The target was a putative pterin-4-alpha-carbinolamine dehydratase from Chloroflexota.

Target sequence: MKELLYKSEIEAALADLHGWHYMKGCIVKTVKTEGFLKAISFVNSVAKLSEDQSHHPQISINFSKVSLCVTTHDAGGITKKDIELARKIDHIKC

Starting nanobody, numbered sequentially along the chain: QVQLVETGGGLVQPGGSLRLSCTASGFDNSENSLTWYRQAPGKQRELVAVISASGEYTNYTDSVRGRFTISRDNTKNMVYLQMNSLKPEDTAVYYCNVYIDDSWGQGTQVTVSS

All structures and binding effects described here were predicted by computation, and none is an experimental finding.

The first trial, I100→Y in CDR3, gave a predicted loss of affinity. The isoleucine had only grazed target K80 and E84, whereas the tyrosine lay against target K7, I10 and Y22, with the nanobody in a different pose. The new contacts thus belonged to another, less favorable arrangement, and the starting design remained the baseline.

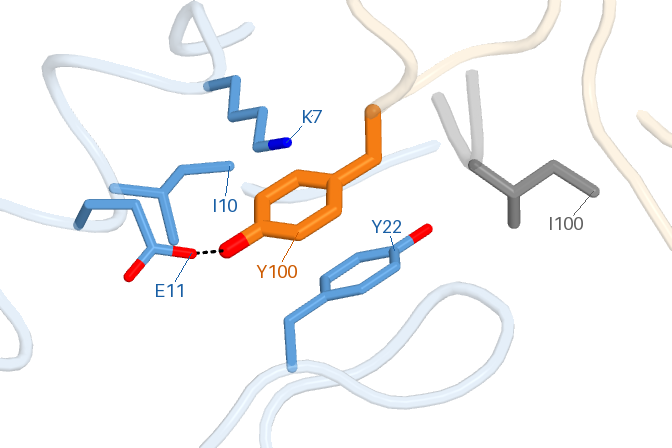
I100→Y near target K7, I10 and Y22, with the old binder laid onto the new pose (old side chain gray, new one orange, target residues blue). The close-ups each come from a single predicted structure, whose polar contacts are dashed; the text follows the consensus of the predictions, so the two can differ.

Following I100→N, the binder was expected to bind much less tightly. No reliable pose emerged. Although I100 made little direct contact, its aliphatic side chain may have supported the loop in a way that neither an amide nor an aromatic ring reproduced.

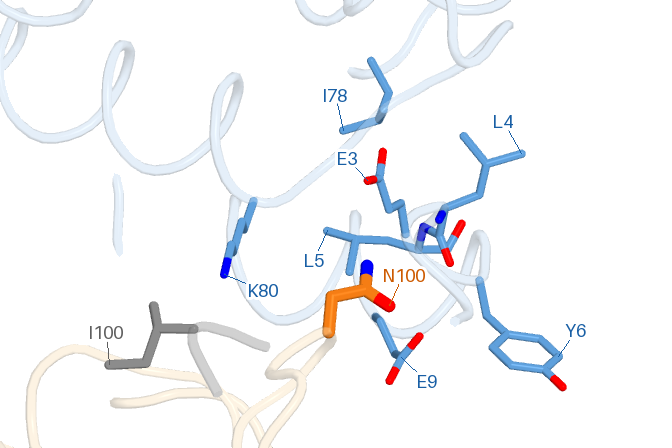
I100→N laid onto the earlier pose, near target L5, Y6, E9 and K80.

With T35→Y in CDR1, the modelled interface was far worse than the baseline's. The threonine had rested against target E9 and hydrogen-bonded to it, while the variant could not be placed with confidence. A phenol ring was probably too large to stand in for that short hydroxyl donor.

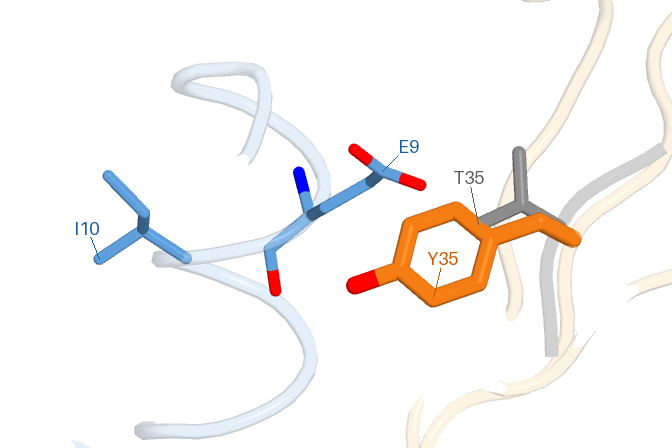
T35→Y laid onto the earlier pose, beside target E9 and I10.

Tighter binding was computed for E31→P in CDR1. The glutamate had brushed target R87, and the proline made no lasting contact, so the contacts did not explain the gain. Proline may have restrained the loop in a useful shape. This variant became the baseline.

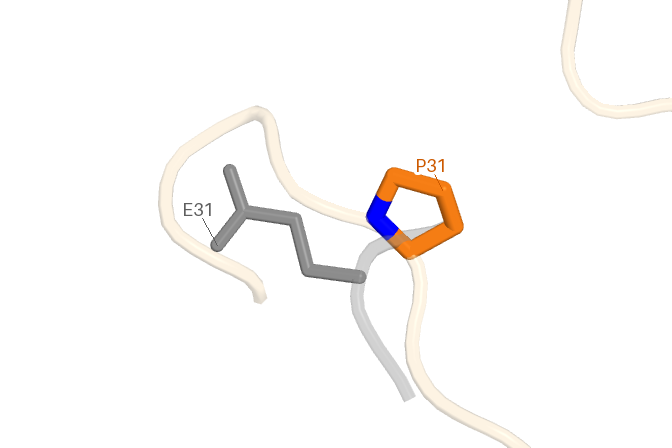
E31→P, with no target residue close enough to be drawn.

The Y99→Q variant, altered in CDR3, was predicted to bind far less tightly than the baseline. The tyrosine had covered target K80 and I83 and formed a hydrogen bond with target R87. Glutamine yielded no dependable pose despite its own hydrogen-bonding capacity, suggesting that nonpolar surface mattered here.

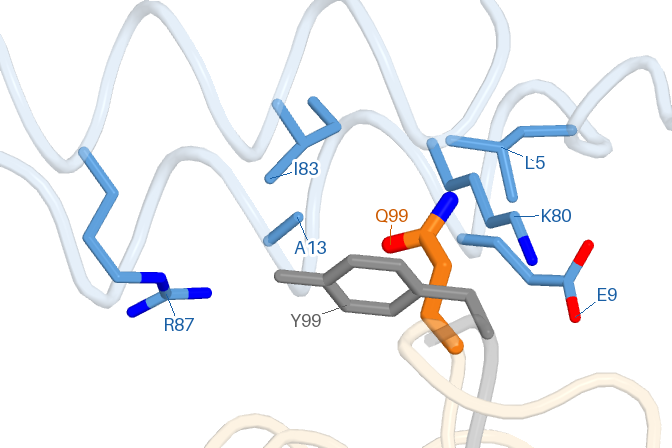
Y99→Q laid onto the earlier pose, near target K80, I83 and R87.

S33→L in CDR1 left predicted affinity about level. Serine had sat against target A12, and leucine reached the neighboring A13 instead. One small nonpolar contact seemed to have been traded for another, and the substitution was not kept.

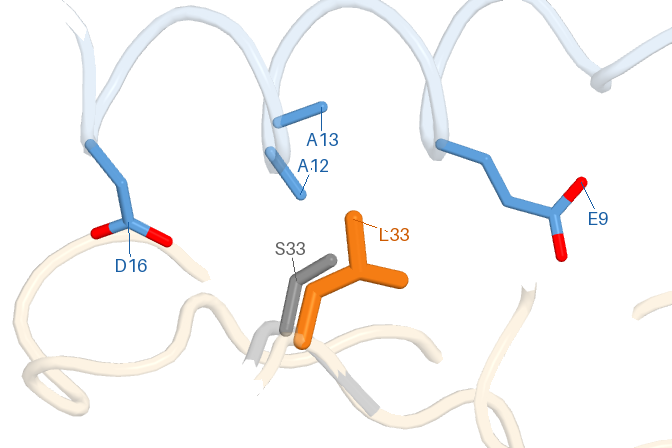
S33→L beside target A12 and A13.

After Y99→V, the binder was expected to hold the target about as tightly as the baseline did. Valine kept the contact with target I83 but gave up those with K80 and R87. Meanwhile, binder N97 and the backbone of binder V98 formed hydrogen bonds to target K80, and binder A53 settled against target D16. These gains plausibly offset the loss of the ring, but the baseline retained tyrosine.

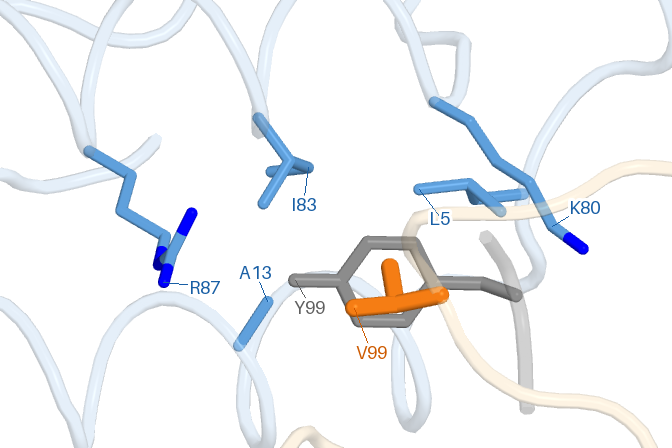
Y99→V near target L5, A13, K80, I83 and R87.

The interface predicted for S52→M in CDR2 fell far below that of the baseline. Serine had fitted against target A12, and methionine left the pose uncertain. A helix face bearing only a methyl group invites close approach, which the longer side chain probably obstructed.

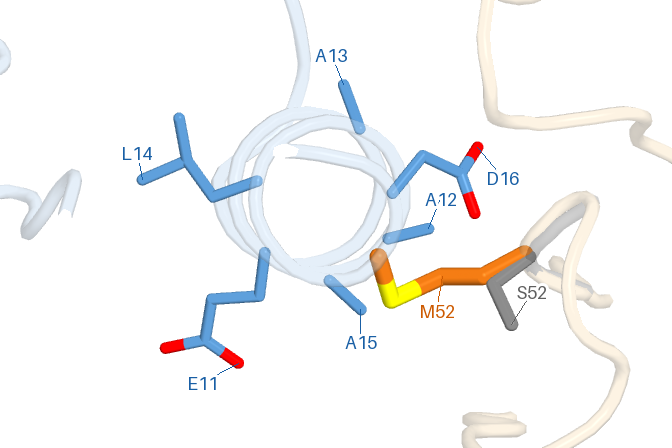
S52→M laid onto the earlier pose, near target A12, A15 and D16.

Much weaker binding was computed for V50→L in CDR2. Valine had nestled against target S8, E9 and A12, whereas leucine gave no trustworthy pose. Since both are hydrophobic, the likely cause was shape, with leucine's longer reach crowding a snug fit on the helix.

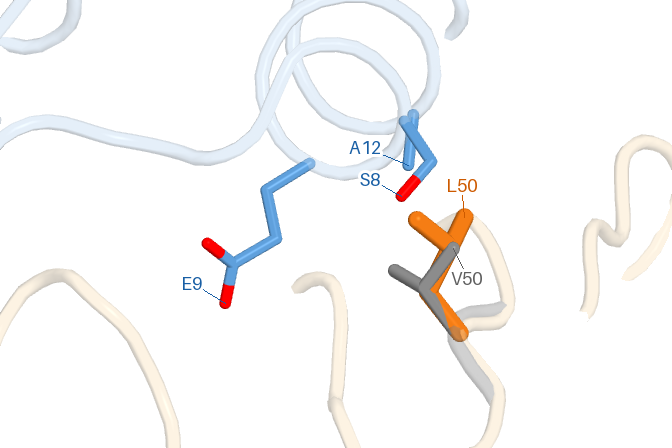
V50→L laid onto the earlier pose, beside target S8, E9 and A12.

The variant combining A53→K in CDR2 with D102→R in CDR3 was predicted to bind about as tightly as the baseline. Lysine preserved the backbone hydrogen bond to target D16 and also leaned against that residue. Position 102 exchanged a salt bridge with target K80 for bridges with target E3 and E9, while binder Y57 lost a hydrogen bond to target E11. The separate effects could not be resolved in this trial, and neither substitution was retained.

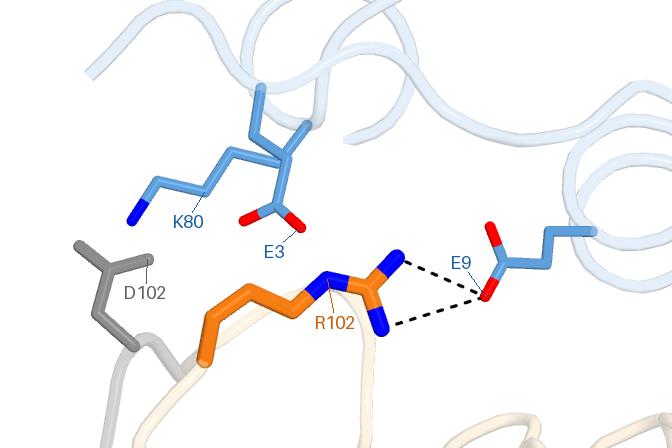
D102→R with target E3, E9 and K80.

T35→R brought a large predicted loss of affinity. The threonine's hydrogen bond and close fit with target E9 gave way to an unresolved pose. Arginine's charge complements glutamate, but its length probably could not be accommodated at such short range.

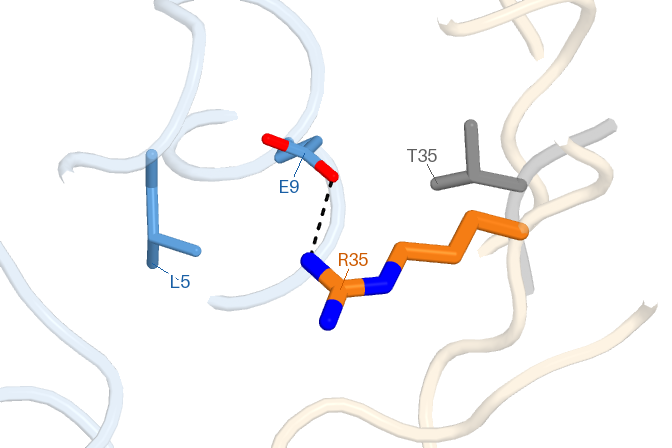
T35→R near target L5 and E9.

Following N32→Y in CDR1, the binder was expected to bind more tightly. Asparagine had just reached target R87, and tyrosine touched both E84 and R87 only lightly. The clearer changes were in CDR3, where binder Y99 moved its hydrogen bond from target R87 to E84, and both Y99 and I100 came to rest against E84. The benefit may therefore have been indirect. The substitution joined P31 in the baseline.

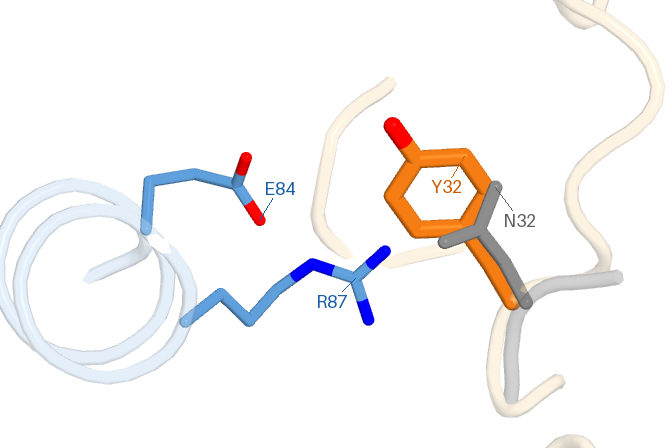
N32→Y beside target E84 and R87.

For S54→N in CDR2, the modelled interface was worse than the baseline's. Serine had engaged target D16 through both a backbone and a side-chain hydrogen bond, whereas asparagine made only glancing contact. In this version of the loop, the larger amide apparently could not preserve that geometry.

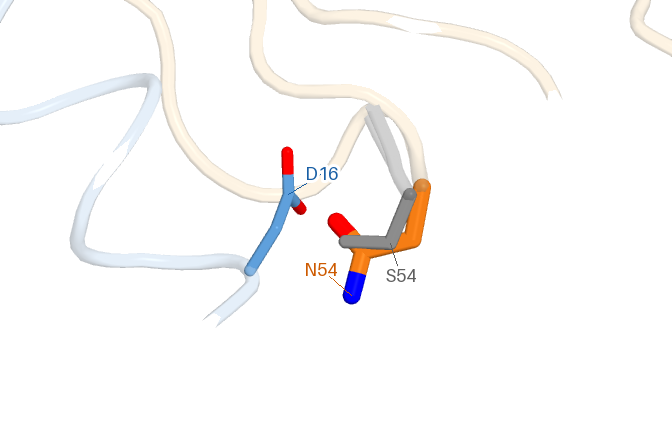
S54→N beside target D16.

Essentially unaltered binding was computed for D102→R alone. Aspartate had touched target M1 and paired with K80; arginine lay against target E3 and paired with E3 and E9. Binder Y99 regained its hydrogen bond to target R87 but lost its packing against E84. With partners of both signs within reach, either charge seemed serviceable, and aspartate stayed.

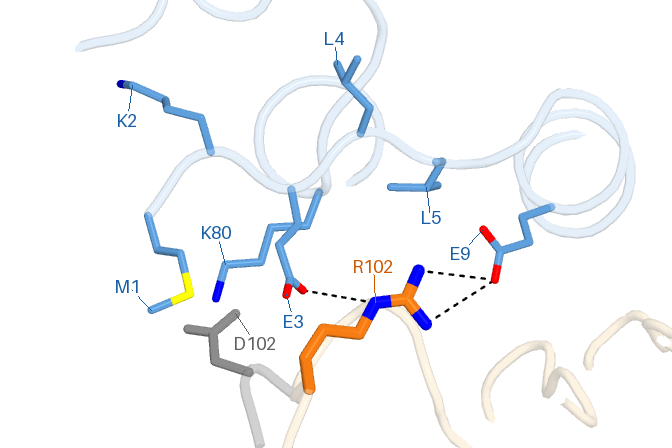
D102→R near target M1, E3, E9 and K80.

The T35→N variant was predicted to bind far less tightly than the baseline. Asparagine scarcely reached target E9, and the hydrogen bond disappeared. Binder Y32 gained packing against target R87, while binder Y99 lost it against E84. As even this modest polar replacement fared badly, the site probably depended on threonine's particular shape and hydroxyl placement.

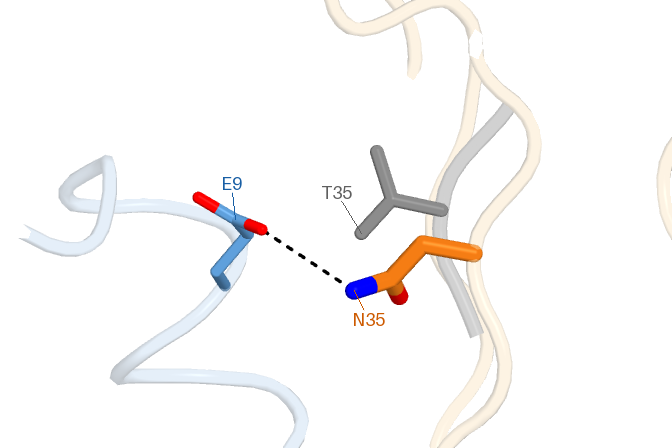
T35→N beside target E9.

Together, A53→G and Y99→I gave a predicted gain in affinity. Glycine kept the backbone hydrogen bond to target D16. Isoleucine retained the tyrosine's contacts with target L5 and I83, added A13, and relinquished K80 and E84. As with valine at this position, binder N97 and the V98 backbone hydrogen-bonded to target K80, and binder Y32 now also lay against target R87. Lost were the side-chain hydrogen bond from binder S54 to target D16 and the packing of binder Y57 and I100 against target A15 and E84, respectively. A branched side chain plausibly suited the nonpolar patch while leaving K80 accessible, but neither substitution could be credited alone. Both entered the baseline.

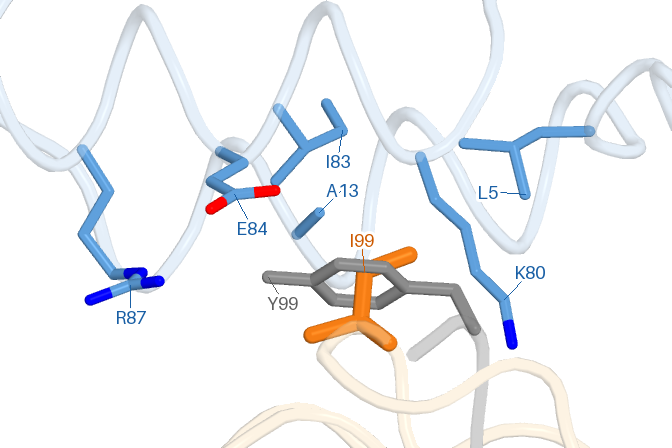
Y99→I near target L5, A13, K80 and I83.

Following S54→N with N59→G, both in CDR2, the binder was expected to match the baseline's binding, more or less. This time N54 kept the backbone hydrogen bond to target D16 and added one to the backbone of target A15. Glycine gave up the contact between position 59 and target S8, which binder Y57 took over. The better tolerance of asparagine could have reflected G59 or the changed baseline, notably the adjacent G53. The pair was not adopted.

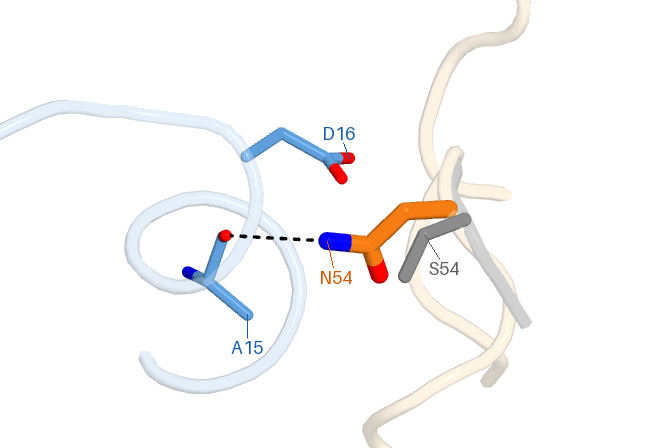
S54→N beside target A15 and D16.

The best design overall carried E31→P, N32→Y, A53→G and Y99→I. It had a confidently modelled interface and was predicted to bind far better than the starting nanobody.

Final sequence: QVQLVETGGGLVQPGGSLRLSCTASGFDNSPYSLTWYRQAPGKQRELVAVISGSGEYTNYTDSVRGRFTISRDNTKNMVYLQMNSLKPEDTAVYYCNVIIDDSWGQGTQVTVSS

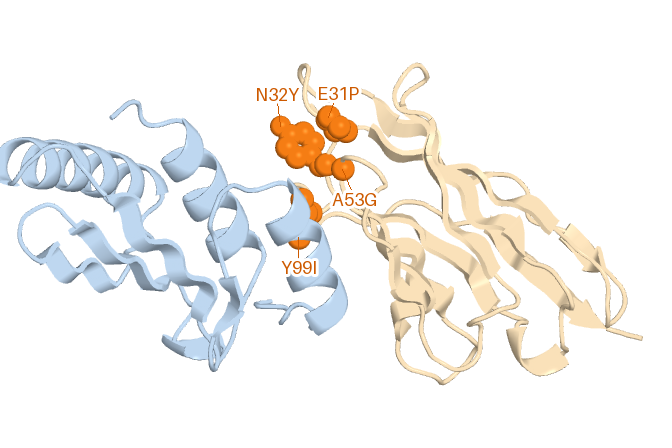
The final complex, with the target pale blue, the binder pale orange and the side chains that differ from the start as orange spheres.

The predictions favored a close fit of compact side chains along the target helix from S8 to D16. Binder T35 and framework Y37 hydrogen-bonded to target E9, with framework L47 against target Y6 and E9. Binder S33, V50, S52 and Y57 surrounded target A12, and the backbone at binder positions 53 and 54 held target D16. On the second helix, the models favored a hydrophobic residue at binder position 99, with isoleucine covering target L5, A13 and I83 in the best design. Target K80 took hydrogen bonds from binder N97 and the V98 and D101 backbones, while CDR1 did best with proline at 31 and tyrosine at 32, beside target R87.

Binder position 33 tolerated leucine, position 102 accepted either charge, and asparagine at 54 depended on its surroundings. The predictions argued against replacing T35, enlarging V50 or S52, placing glutamine at 99, or exchanging I100 for tyrosine or asparagine.